# Editing a minibinder against the ribonuclease VapC

The target is ribonuclease VapC from Verrucomicrobiaceae: MNTLDSVLVDANVFIDLLRAGKDPAQTLLRRFDTTDLVTCGVVKSEVLRGVRSPVVRDKLAAFFNIMCFVDMPLSAWDETWQLAWRLDREGRVLPLTDLCIATCALRAEAAIVTNDRHFDHIPGLVVLPMD

The starting binder has 71 residues: RRRFRRLWHRLSPETRRRVRRALREFLSSPDGDEEEFIEMFEEAIESIGDEEERELLVRLFLIFFFIFFSA

This is the structural model for those sequences.
């Protein structure tokens, strides 16, 4: 399997970087090219809703705006419940937000950058650790 | 505002490579400052003969500068 060029960065990566006092944009751009970064509505919403400083919030919003955005049309919602249904039967109940993120990564043919082990069992999803 | 990608793809492949290299150089130090960033982009802009590409680079500079330093 060829290495995927695009990466979708999980919300917890942003949150952890902020808690560590690091600038997420500079940290991620040190590792990934801007044009390889993909994001989605769930990640953007989860990250921005938790930022108390309007200045930090606006900087992060600007960073999200330079990434490639993966939309969720009706068919993506169908793929999401189908993925959930399959994983539930395997005993792997994931939060809906994680399933939406995985759907977006799969549709974008992007690896997900995360330290969350929940993504390791999603069929077809390439997982890259942040560390 | 997703205008970054429209601007980026209007650049020639050579100019995109130059911008990528400059950004990686700047980001190699986790504590790079505004002056270093300004110098990096001014050098990149000065190296471009095409006026349209120079205008695109100025707009890209403003986007990145806001992301990194407007705090």

The site on VapC is mostly helical and spans roughly D23 to T35 and D58 to C68. It offers nonpolar surface at A25, L29, A62, F63 and I66, alongside polar residues such as Q26, D33, T35 and K59. The starting binder meets it with F4, R5 and W8 on helix 1, R20, R24 and L27 on helix 2, and F66, I67 and F68 on helix 4.

Each trial edits the best binder so far, called the incumbent, and is compared with it. All structures and outcomes here come from computation, not from measurement.

## Trial 1

What do R2M and W8T do together?

Prediction: Computed affinity is about unchanged, and the incumbent stays. Binder W8 rests against target T35, and R2, in the opening loop, grazes target N65. Neither replacement keeps a steady contact, which suggests that these interactions are dispensable in the starting design.

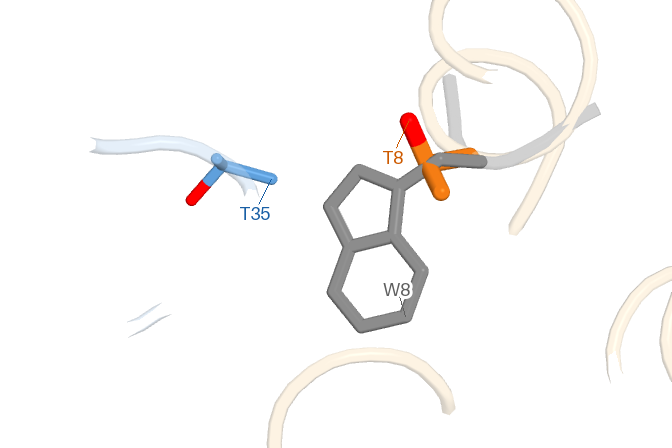
W8T beside target T35, with the old side chain gray, the new one orange and target residues blue. Each close-up shows one of several predicted models, with close polar atoms joined by dashes; the text counts only contacts that most of the models share.

## Trial 2

How does the binder respond to F66L and F69L in helix 4?

Prediction: The pair is predicted to weaken binding greatly and is dropped. Binder F66 lies against target D58 and A62, while F69 only brushes target Q26. The variant cannot be placed reliably on the target. Leucine may cover too little of the surface a ring covers, but the two edits' effects cannot be separated.

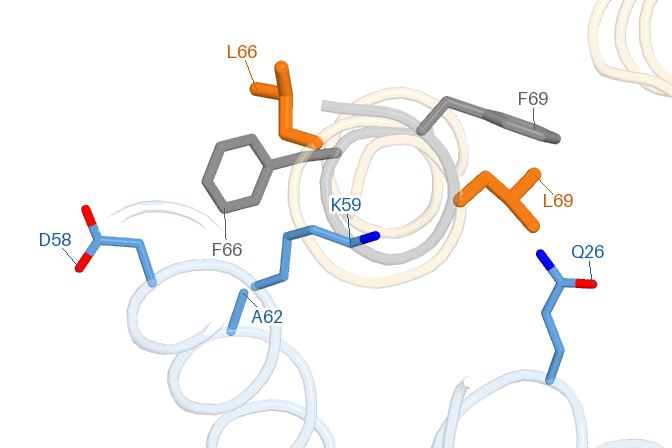
F66L and F69L laid onto the earlier pose, with target Q26, D58, K59 and A62.

## Trial 3

What follows from A71M, at the binder's last residue?

Prediction: Modelled binding holds level, so the edit is not kept. The alanine just reaches target V55, and the longer methionine finds no lasting partner.

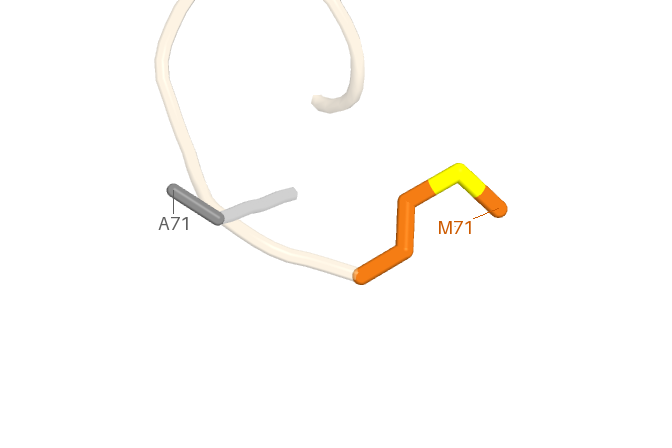
A71M, with the old binder laid onto the new pose and no target residue near enough to draw.

## Trial 4

What about A71G, at the same position?

Prediction: Predicted affinity decreases sharply, and alanine stays. The variant has no dependable bound position. Losing the faint contact with target V55 is an unlikely cause, since methionine loses it too. Glycine's flexibility might loosen the end of helix 4, but the contacts do not explain the result.

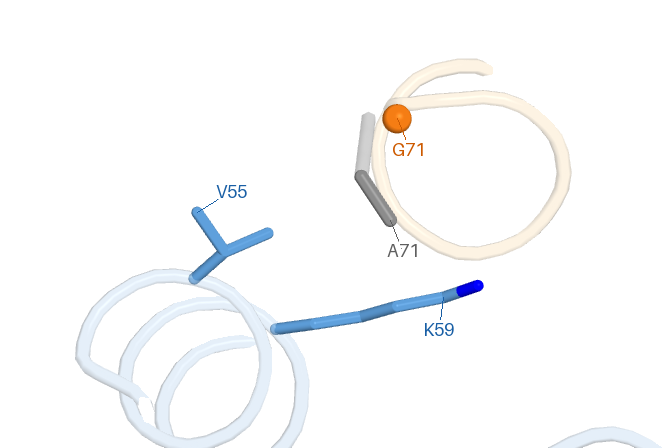
A71G with target V55 and K59.

## Trial 5

What is the effect of L27A in helix 2?

Prediction: This edit is predicted to weaken binding and is discarded. Binder L27 nestles against target Q26, L29 and R30, with a backbone hydrogen bond to R30. With alanine, the placement becomes uncertain. Alanine has the same backbone groups, so lost side-chain packing is the likelier cause.

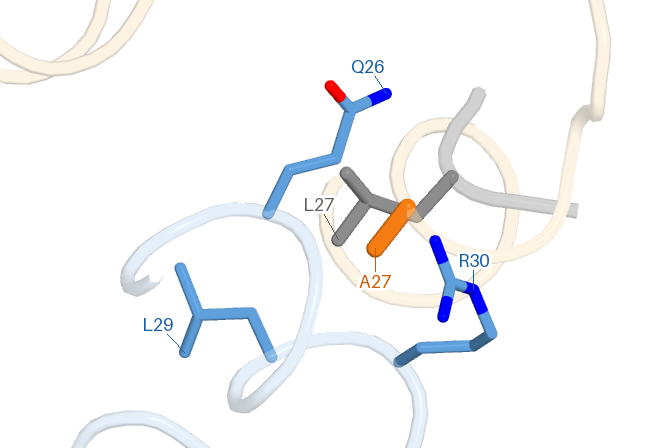
L27A with target Q26, L29 and R30.

## Trial 6

How does W8T fare alongside P30Y?

Prediction: Predicted affinity falls steeply, and neither edit is kept. In the incumbent, W8 touches target T35 and the loop residue P30 has no steady contact; the variant's pose is unresolved. W8T is tolerated in trial 1, so suspicion falls on losing a proline that may shape the loop, although P30Y is not tested alone.

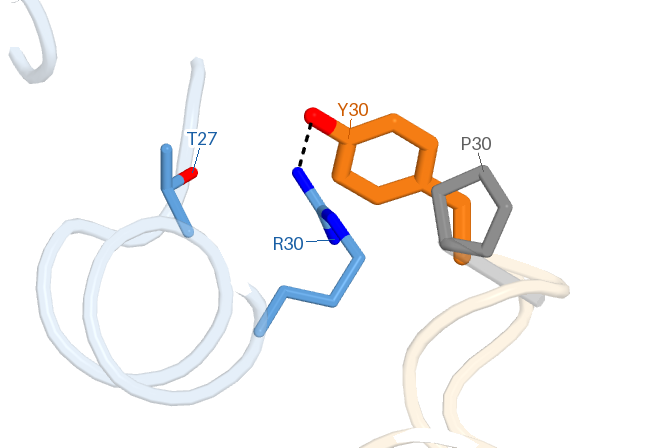
P30Y with target T27 and R30.

## Trial 7

What happens with F4M in helix 1?

Prediction: Binding is predicted to weaken greatly, so F4 remains. Its ring sits against target T34 and I66, whereas the methionine variant has no reliable placement. Both side chains are hydrophobic, which suggests that the ring's breadth and rigidity matter.

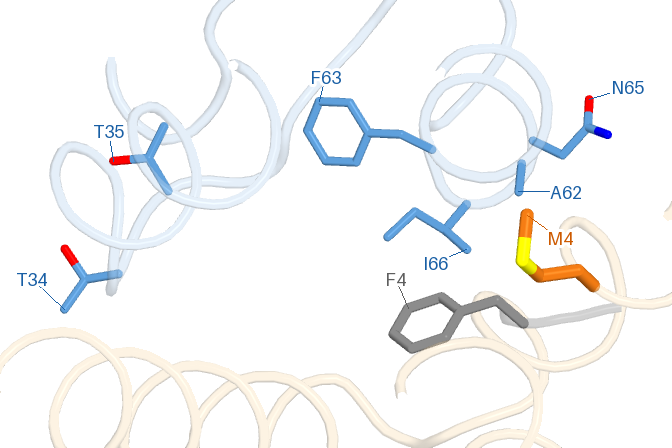
F4M with target T34, T35, A62, F63, N65 and I66.

## Trial 8

What does F66D do on its own?

Prediction: It brings a large decrease in predicted affinity and is rejected. No trustworthy pose emerges. Aspartate removes the ring that covers target A62 and would put a negative charge near target D58, so lost packing and repulsion are both plausible.

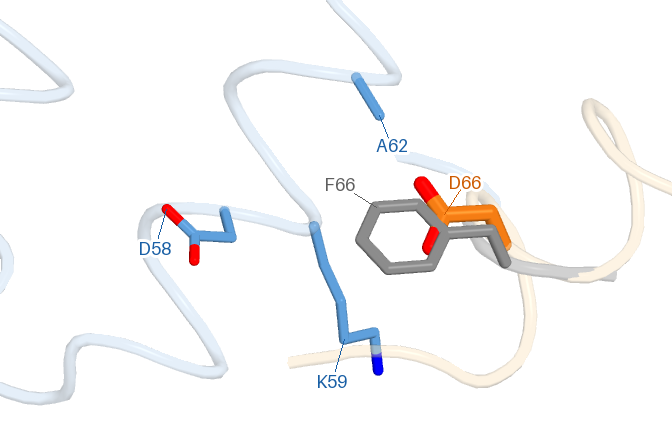
F66D laid onto the earlier pose, with target D58, K59 and A62.

## Trial 9

What comes of V19F and R20K in helix 2?

Prediction: Together they are predicted to strengthen binding greatly, and the variant becomes the incumbent. Binder position 19 has no steady target contact before or after. R20 forms a salt bridge with target D33 and a hydrogen bond to T35, while K20 only skims both. Elsewhere, binder F64 gains packing against target L29 and T34. The helices may settle differently and bury more nonpolar surface, but neither edit can take the credit alone.

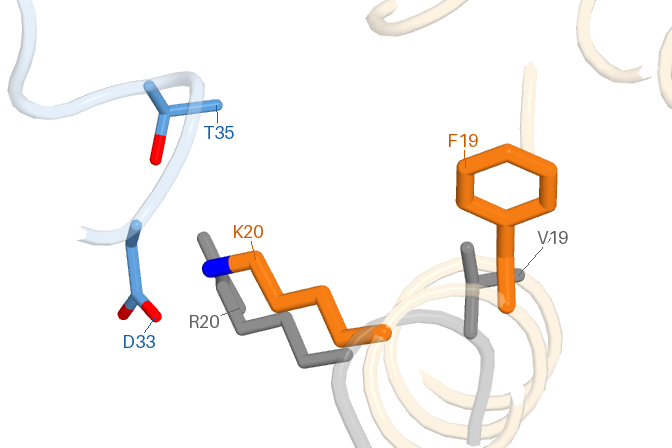
V19F and R20K with target D33 and T35.

## Trial 10

How does R2N in the opening loop fare?

Prediction: Predicted affinity increases, and N2 is carried forward. In the incumbent, R2 has no stable partner. Asparagine lies against target I66 and hydrogen-bonds to the backbone of target M67. Its short amide probably anchors the loop with a bond that the methionine side chain of trial 1 cannot donate.

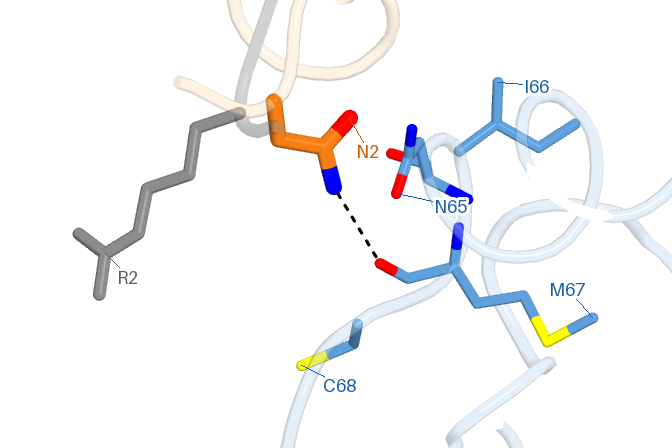
R2N with target N65, I66, M67 and C68.

## Trial 11

What is the effect of S70G in the binder's tail?

Prediction: The edit is predicted to strengthen binding and joins the incumbent. Serine and glycine both make only glancing contact with target K59, so the contacts offer no explanation. Glycine may let the tail adopt a more favorable backbone shape.

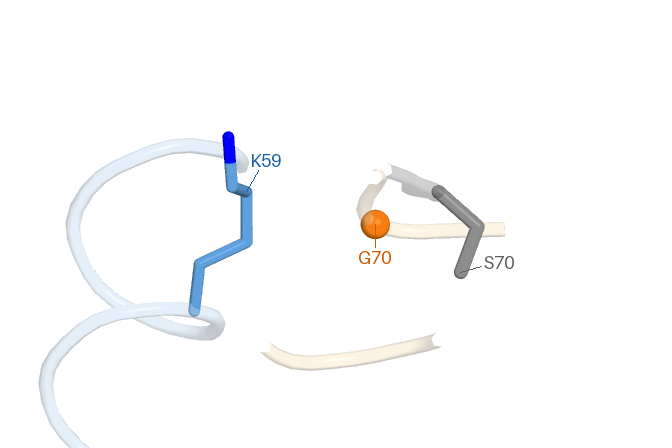
S70G with target K59.

## Trial 12

What follows from F68Q in helix 4?

Prediction: Predicted affinity decreases greatly, and the incumbent stands. Binder F68 presses against target A25, Q26 and L29. Glutamine keeps the backbone hydrogen bond to target K59 but loses this packing, presumably because a polar amide suits the largely nonpolar patch poorly.

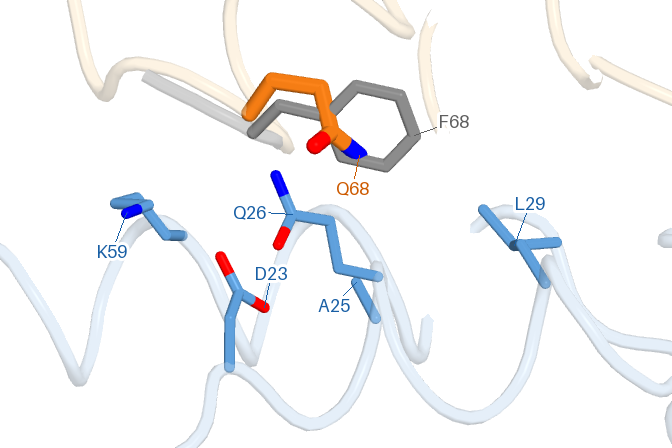
F68Q with target D23, A25, Q26, L29 and K59.

## Trial 13

What does V58A, also in helix 4, do?

Prediction: Expected affinity stays about the same, and V58 is retained. Neither side chain steadily engages the target, which fits the lack of change.

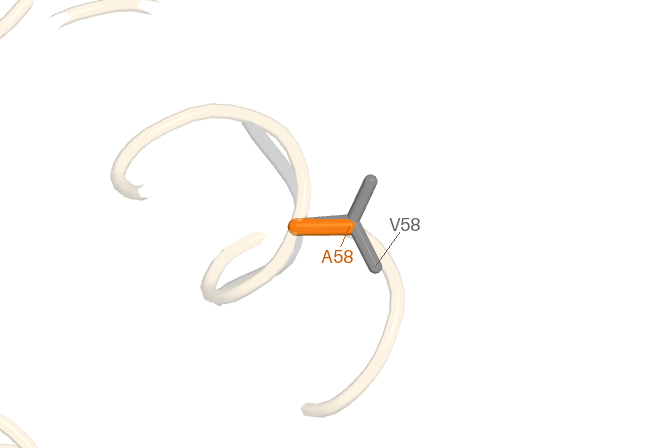
V58A, with no target residue near enough to draw.

## Trial 14

How does the binder respond to F68R?

Prediction: Arginine is predicted to weaken binding severely and is not kept. The backbone hydrogen bond to target K59 survives, but the packing against target A25, Q26 and L29 disappears again. Binder K20 gains contact with target D33, evidently too little to compensate. A long, charged side chain seems no substitute for the ring.

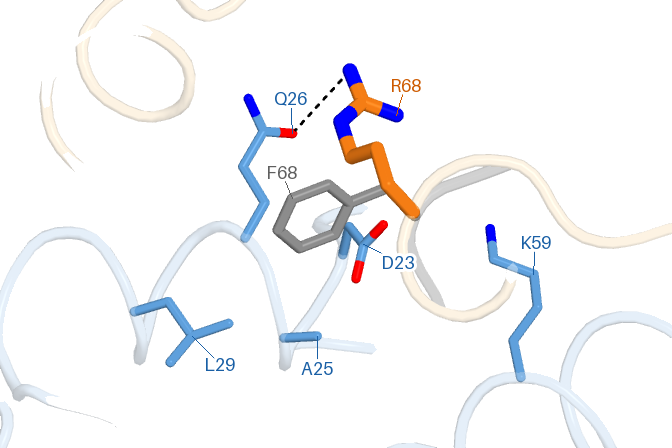
F68R with target D23, A25, Q26, L29 and K59.

## Trial 15

What happens when R10K in helix 1 accompanies F68L?

Prediction: Predicted affinity decreases, and both edits are dropped. Binder position 10 has no steady target contact either way. L68 keeps the backbone bond to target K59 and contact with Q26, but loses A25 and L29. The loss is milder than with glutamine or arginine, consistent with a smaller hydrophobic group partly replacing the ring, though R10K may contribute.

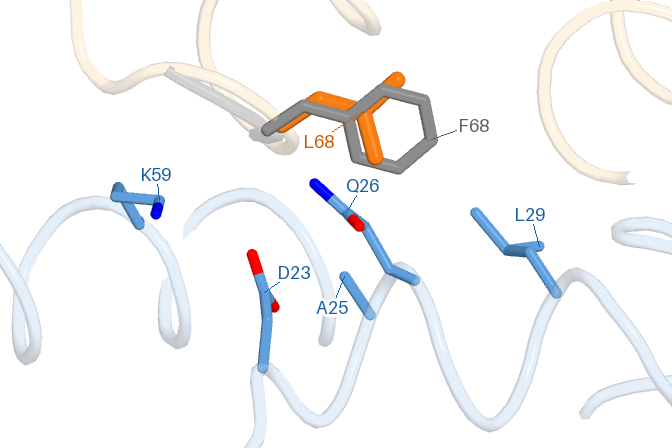
F68L with target D23, A25, Q26, L29 and K59.

## Trial 16

What comes of the charge reversal R17E in helix 2?

Prediction: Computed binding is essentially unchanged, so R17 stays. Neither residue holds a contact with the target, so the charge here probably matters little.

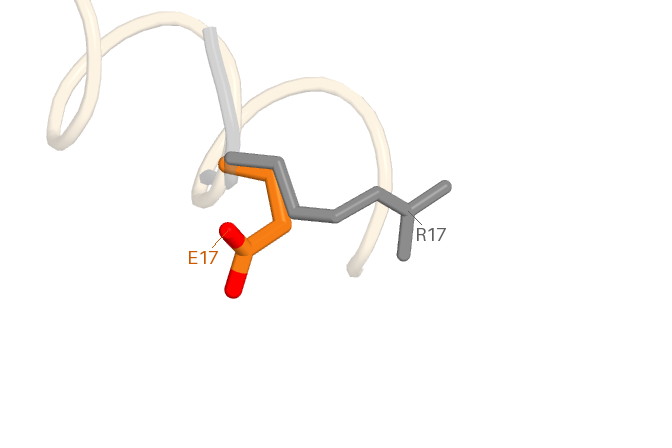
R17E, with no target residue near enough to draw.

## What this target wants

The best design carries R2N, V19F, R20K and S70G, and is predicted to bind far more strongly than the start: RNRFRRLWHRLSPETRRRFKRALREFLSSPDGDEEEFIEMFEEAIESIGDEEERELLVRLFLIFFFIFFGA

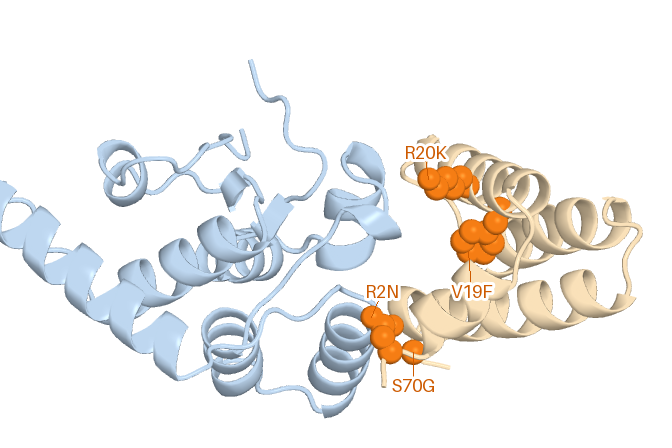
The final complex, with the target pale blue, the binder pale orange and the side chains that differ from the start as orange spheres.

The predictions favor a broad hydrophobic face. On the binder, that means phenylalanine at 4 against target T34, T35 and I66, at 66 against target D58 and A62, and at 68 against target A25, Q26 and L29, with leucine at 27 beside target Q26 and L29. Binder F64 and I67 complete this face, although neither is edited.

Polar contacts surround it. Binder N2 hydrogen-bonds to the backbone of target I66 and M67, and R5 to that of target T35. In the final model, binder K20 and R24 both form salt bridges with target D33. The predictions favor K20 and F19 as a pair, and glycine at 70.

They disfavor shrinking L27, exchanging the ring at 4 for methionine, placing an acid at 66 or a polar side chain at 68, and putting glycine at 71. Replacing P30 is also suspect. Binder positions 17 and 58, which lack steady target contacts, appear to tolerate the edits tried.